The target was the flagellar protein FliS from Clostridiaceae.

Target sequence: MESGNNIKNAEYIDKIDIVQKYIEKAWKSFILCEFDSGMKYFGNIMAGLDEIITCIANINNKLKLNININYMLEILQKLEKSITIKDYVYSADLLKYEIDPILRKWKELLA

Starting binder: SLAAIRTVLKTLRIIYYEDQLQAGPIEAARLREEIEQGIGGGDVEARRRRIEEIERELVEAEALKAEVKAELQ

A model of the two together, with the target as the first chain:
Amino acid sequence: MESGNNIKNAEYIDKIDIVQKYIEKAWKSFILCEFDSGMKYFGNIMAGLDEIITCIANINNKLKLNININYMLEILQKLEKSITIKDYVYSADLLKYEIDPILRKWKELLA
Amino acid sequence: SLAAIRTVLKTLRIIYYEDQLQAGPIEAARLREEIEQGIGGGDVEARRRRIEEIERELVEAEALKAEVKAELQ
Repeated sequence: MESGNNIKNAEYIDKIDIVQKYIEKAWKSFILCEFDSGMKYFGNIMAGLDEIITCIANINNKLKLNININYMLEILQKLEKSITIKDYVYSADLLKYEIDPILRKWKELLA
Repeated sequence: SLAAIRTVLKTLRIIYYEDQLQAGPIEAARLREEIEQGIGGGDVEARRRRIEEIERELVEAEALKAEVKAELQ
């Protein structure tokens, strides 16, 4: 049973690792003004976050993640406004310096 | 709340699909022009396959955008 939980947590951690990789690529693309590439990686990030949030909704210990969940919402709302007006530099900063650290903390809580 | 996060993520996905629907036809038109004019040399069949891939992606993006928009109503 404990081995099964470790396998499930490893799957969630792998999903987070994948999103973090796309965050790095989107950030590099946006700061290099390669906006079409950046938006492709952005799409991968949004799909990956949706999977992660679905996984978190199914975790018995979701209260341990609650503080970061509210902060994630605030950041995502800022990202929505930023990407809508095509402020790619601010969008890249939100991904790299706000969302990525939250995902790192979520990985620590799942370990 | 997790529900609020999922709602914002749906909005962000719509923005992505709208970008894809705008960019895809431009890239497909560029590839068609390259084939017609013989520009860039290389593999004409690879360009044709990429155009077909773009067209399939656009159909899917339009369907997914509509689905997500319906979920937001």

All structures and binding effects here were computed, and confirming them would take experiments.

## Variant 1

A4E + I5V improved predicted binding over the start. In the binder's first helix, position 4 still rested against target L73, while the smaller V5 kept target I53 and L73 but lost I69 and M72. These contacts did not explain the gain. This became the working design.

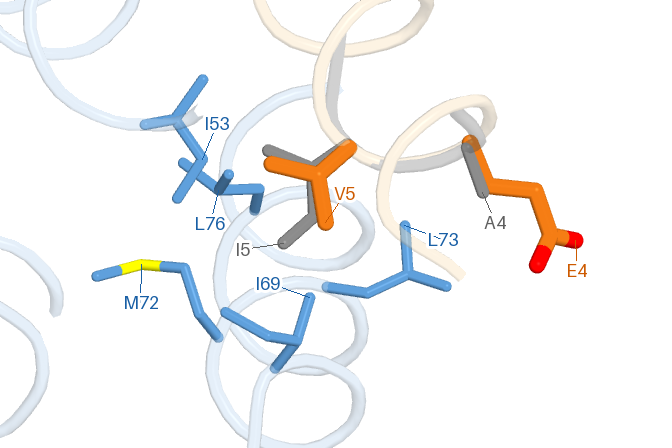
I5V and A4E near target I53, I69, M72 and L73, with old side chains gray, new ones orange and target residues blue. The close-ups each come from a single predicted structure, whose polar contacts are dashed; some don't hold up in repeat predictions, and the text doesn't count them.

## Variant 2

E4V + V5Y was predicted to bind much more weakly. Both old residues had touched target L73, but the variant could not be placed reliably. Tyrosine may have fitted poorly between target I53 and L73, although its effect was not isolated.

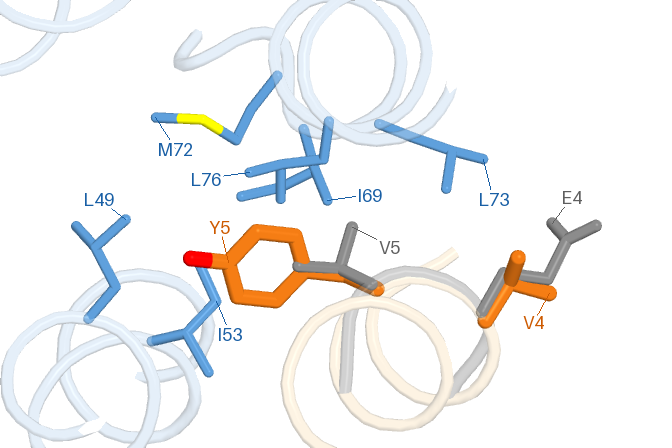
V5Y and E4V laid onto the earlier design's pose, near target I53, I69 and L73.

## Variant 3

R6G + L9V + L12S was predicted to bind more tightly and was carried forward. G6 gave up a salt bridge to target D50, V9 exchanged target I53 and L76 for M46, and S12 kept only M46 from leucine's broad patch. Elsewhere, binder L2 reached target I56 and binder T11 hydrogen-bonded to target E80, but the contacts left the improvement largely unexplained.

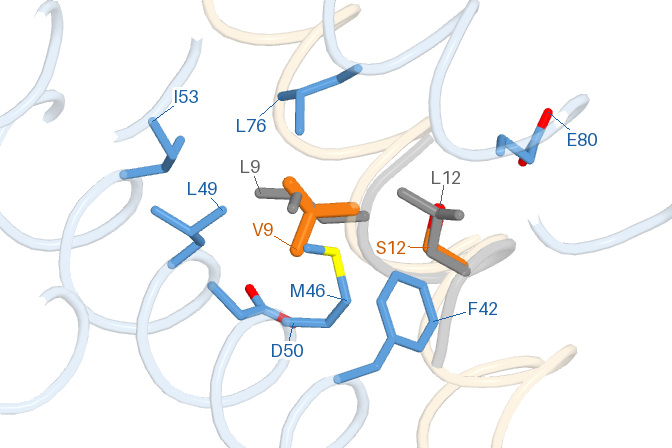
L9V and L12S beside target F42, M46, L49 and L76.

## Variant 4

With L2K + V8R + K10R, predicted binding was sharply reduced, and no dependable complex emerged. Binder L2 had lain against target I53, I56 and A57, and binder V8 against target L76 and Q77. Adding charge to these mostly nonpolar sites probably cost more than the conservative replacement beside target D50.

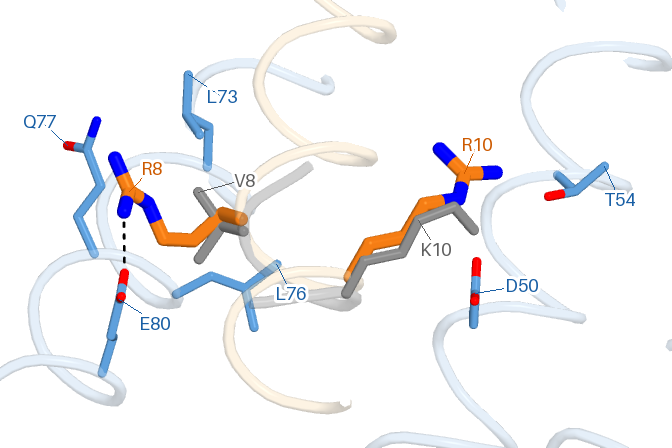
V8R and K10R with target D50, L76 and Q77.

## Variant 5

V9I + S12L + Y16A + D19Y improved predicted binding and became the working design. I9 added target I53 and L76, while L12 spread from target M46 to F42, L79 and E80. A16 surrendered most of tyrosine's packing. Y19 lost a salt bridge to target K86 but covered F35, D36 and M39, hydrogen-bonding to D36. Fuller hydrophobic packing plausibly outweighed the losses, though no single replacement could be credited.

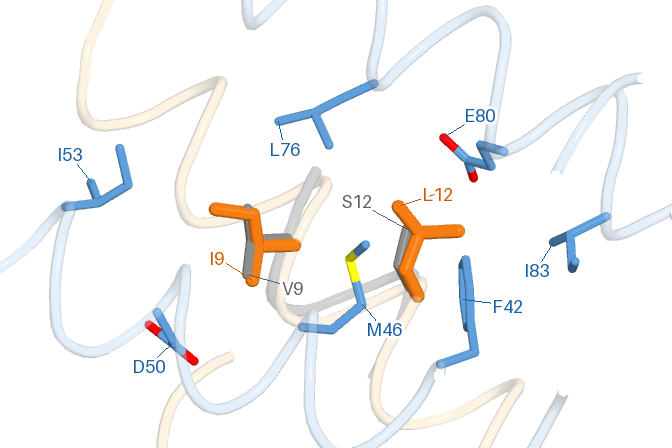
V9I and S12L among target F42, M46, I53 and L76.

## Variant 6

V8F + I9E + R13H + I15Q scored far below the working design. F8 touched more of the target, and Q15 stayed on target I83. However, E9 lost target M46, I53 and L76 and brought negative charge close to D50, just as H13 gave up the salt bridge there. Repulsion and lost packing were the likely costs.

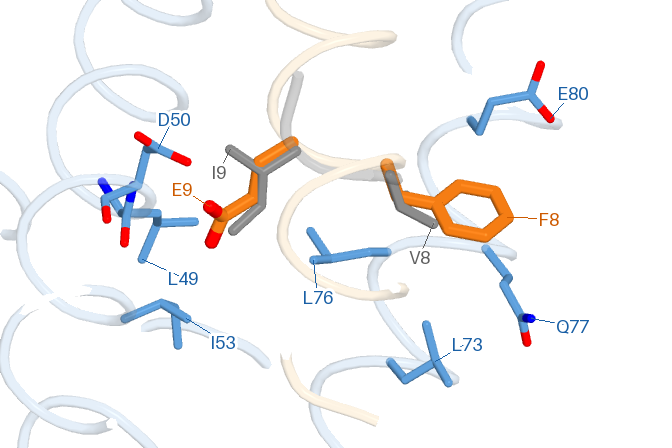
I9E and V8F near target D50, I53, L73 and L76.

## Variant 7

I9Y + L12D + Y19W was predicted to be severely damaging. The binder's placement was too uncertain to read new contacts. Aspartate was probably a poor match for target F42, M46 and L79, which leucine had covered, and either bulkier aromatic could have contributed.

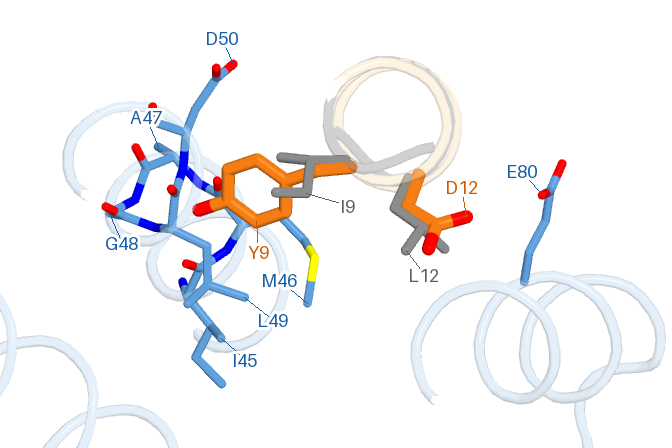
I9Y and L12D laid onto the earlier design's pose, near target M46, L49, D50 and E80.

## Variant 8

I14V + R32E left predicted binding essentially unchanged. Neither first-helix position touched the target consistently before or after, which probably explained why even a charge reversal was tolerated. The replacements were not kept.

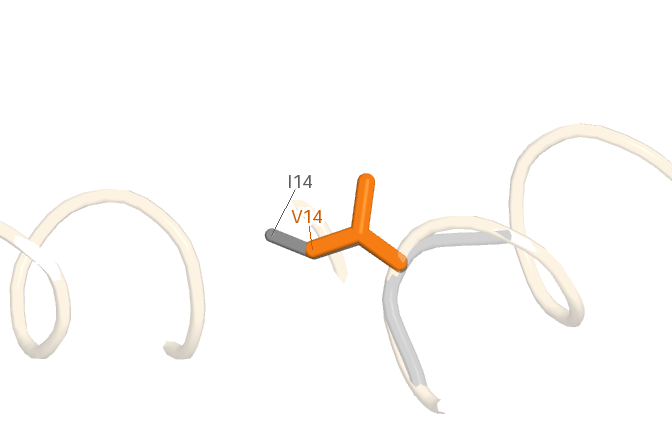
I14V, with no target residue close enough to draw.

## Variant 9

L12V + Y19T was expected to hurt binding greatly. The shorter V12 no longer reached target L79, and T19 kept only target M39, losing F35 and the hydrogen bond to D36. New packing by binder V8, T11 and A16 apparently could not compensate.

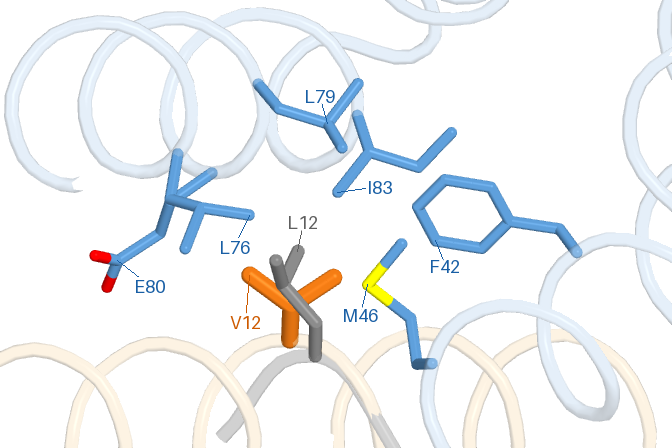
L12V beside target F42, M46, L79 and E80.

## Variant 10

Predicted binding was greatly reduced by I9V + L12Y. V9 lost target I53, whereas Y12 retained leucine's partners and added hydrogen bonds to the target backbone at L76 and E80. Binder I15 also left target I83. The larger ring may have disturbed the helix's seating, but the contacts did not clearly explain so large a drop.

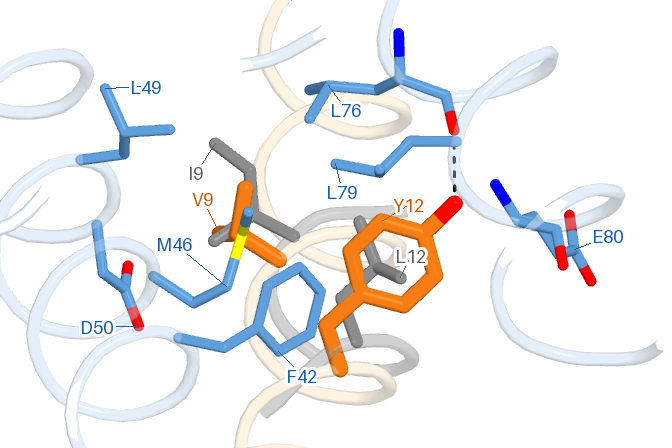
L12Y and I9V among target F42, M46, L76 and E80.

## Variant 11

L2V + E4I + K10Y + T11Y was predicted to bind more weakly. V2 held target A57 but lost I53 and I69, and Y10 forfeited lysine's salt bridge to target D50. I4 remained on target L73, and position 11 still only grazed target E80, making the first two losses the likelier causes.

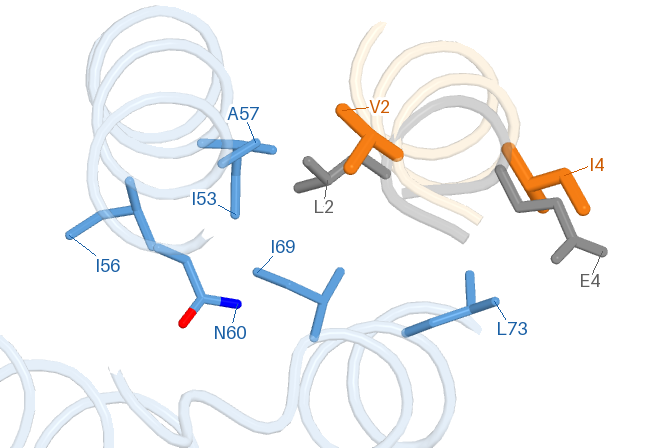
L2V and E4I near target I53, A57, I69 and L73.

## Variant 12

V8T + I9A scored below the working design. T8 preserved the contact with target L76, but A9 merely brushed target M46 and D50 and lost L49, I53 and L76. A methyl group was probably too small to fill the space isoleucine had occupied.

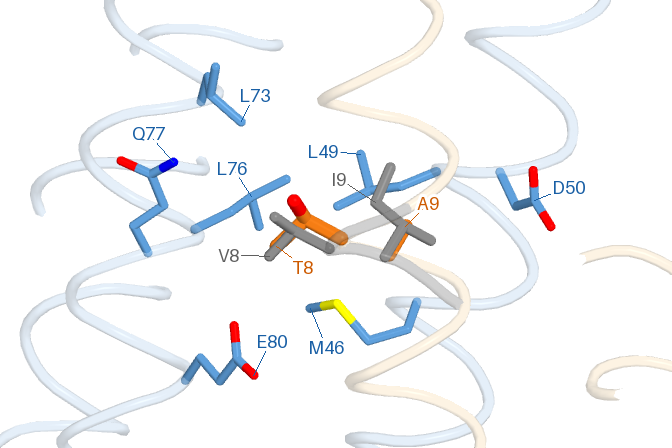
I9A and V8T with target M46, L49, D50 and L76.

## Variant 13

V5M + Y19L reduced predicted binding. M5 traded target L73 for M72 and L76, while L19 retained only target M39. Leucine had neither a ring to lay against target F35 nor a hydroxyl for D36, a plausible cost, although methionine may have shared the blame.

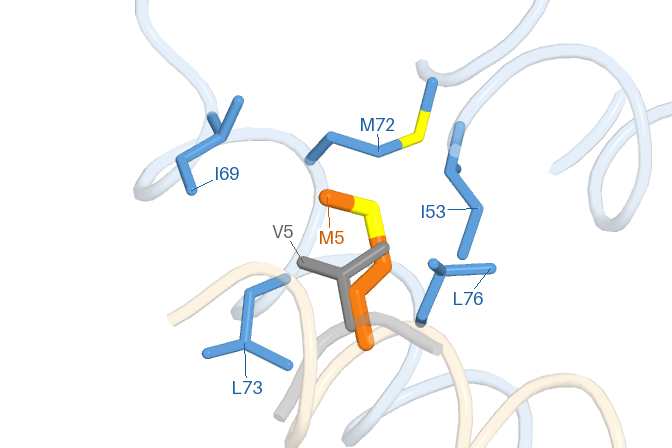
V5M among target I53, I69, M72, L73 and L76.

## Variant 14

V5W + K10H + R13M was expected to hurt binding. W5 extended its packing to target M72 and W106. H10 hydrogen-bonded to target D50 and M13 kept arginine's packing partners, but neither preserved a salt bridge to D50. The lost charge pairing may have outweighed any benefit from tryptophan.

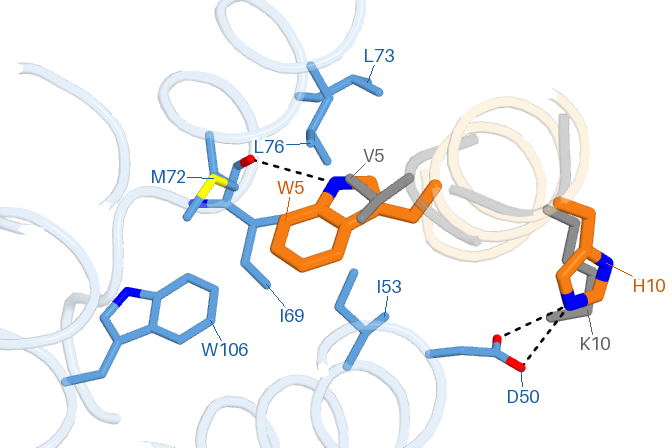
V5W and K10H near target D50, I53, M72 and W106.

## Variant 15

For I9H + E71A, predicted binding was much weaker, and the binder sat differently. H9 abandoned isoleucine's hydrophobic partners and hydrogen-bonded to target D50 and T54. A71, in the binder's second helix, removed a negative charge near target D50. That should have eased repulsion, so histidine was the likelier problem.

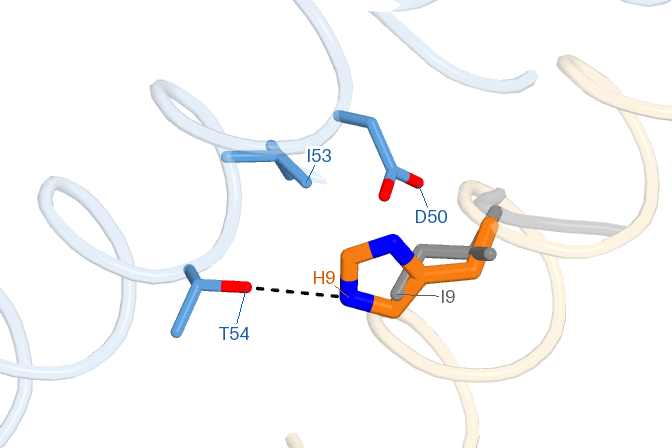
I9H near target D50, I53 and T54, with the old binder laid onto the new pose.

## Variant 16

E4Q + Y19L + E57W was predicted to be strongly damaging. Q4 stayed against target L73, but L19 again lost target F35 and D36. On the second helix, W57 replaced a salt bridge to target K40 with a glancing contact. The two losses may have compounded each other.

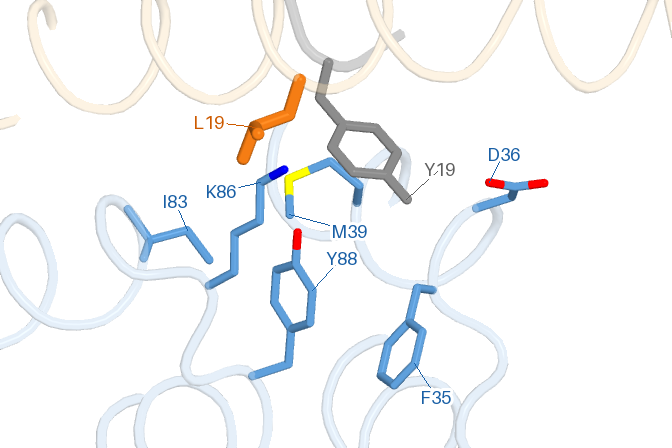
Y19L beside target F35, D36 and M39.

## What the predictions favored

Variant 5 was the best design overall and scored far above the start. Its net replacements were A4E + I5V + R6G + L9I + Y16A + D19Y, with position 12 back at leucine.

Final binder: SLAEVGTVIKTLRIIAYEYQLQAGPIEAARLREEIEQGIGGGDVEARRRRIEEIERELVEAEALKAEVKAELQ

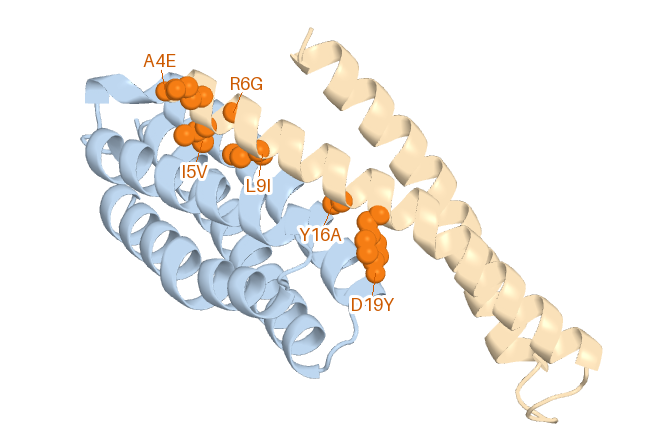
The whole final complex, with the target pale blue, the binder pale orange and side chains that differ from the start as orange spheres.

The predictions favored a hydrophobic stripe along the binder's first helix. At its center, medium-sized aliphatic residues, I9 and L12, covered target F42, M46, L49, I53, L76 and L79, flanked by binder L2, V5, V8 and I15. Tyrosine at 19 supplied both packing on target F35 and M39 and a hydrogen bond to D36. Complementary charges bordered the stripe, with binder K10 and R13 facing target D50, and binder E57 facing target K40.

Because replacements always came in groups, the lessons for single positions remained inferences. The predictions argued against positive charge at binder positions 2 and 8, tiny, polar or aromatic residues at 9, and aspartate, valine or tyrosine in place of L12. They also disfavored replacing Y19 or sacrificing the salt bridges to target D50 and K40, even when new packing appeared elsewhere.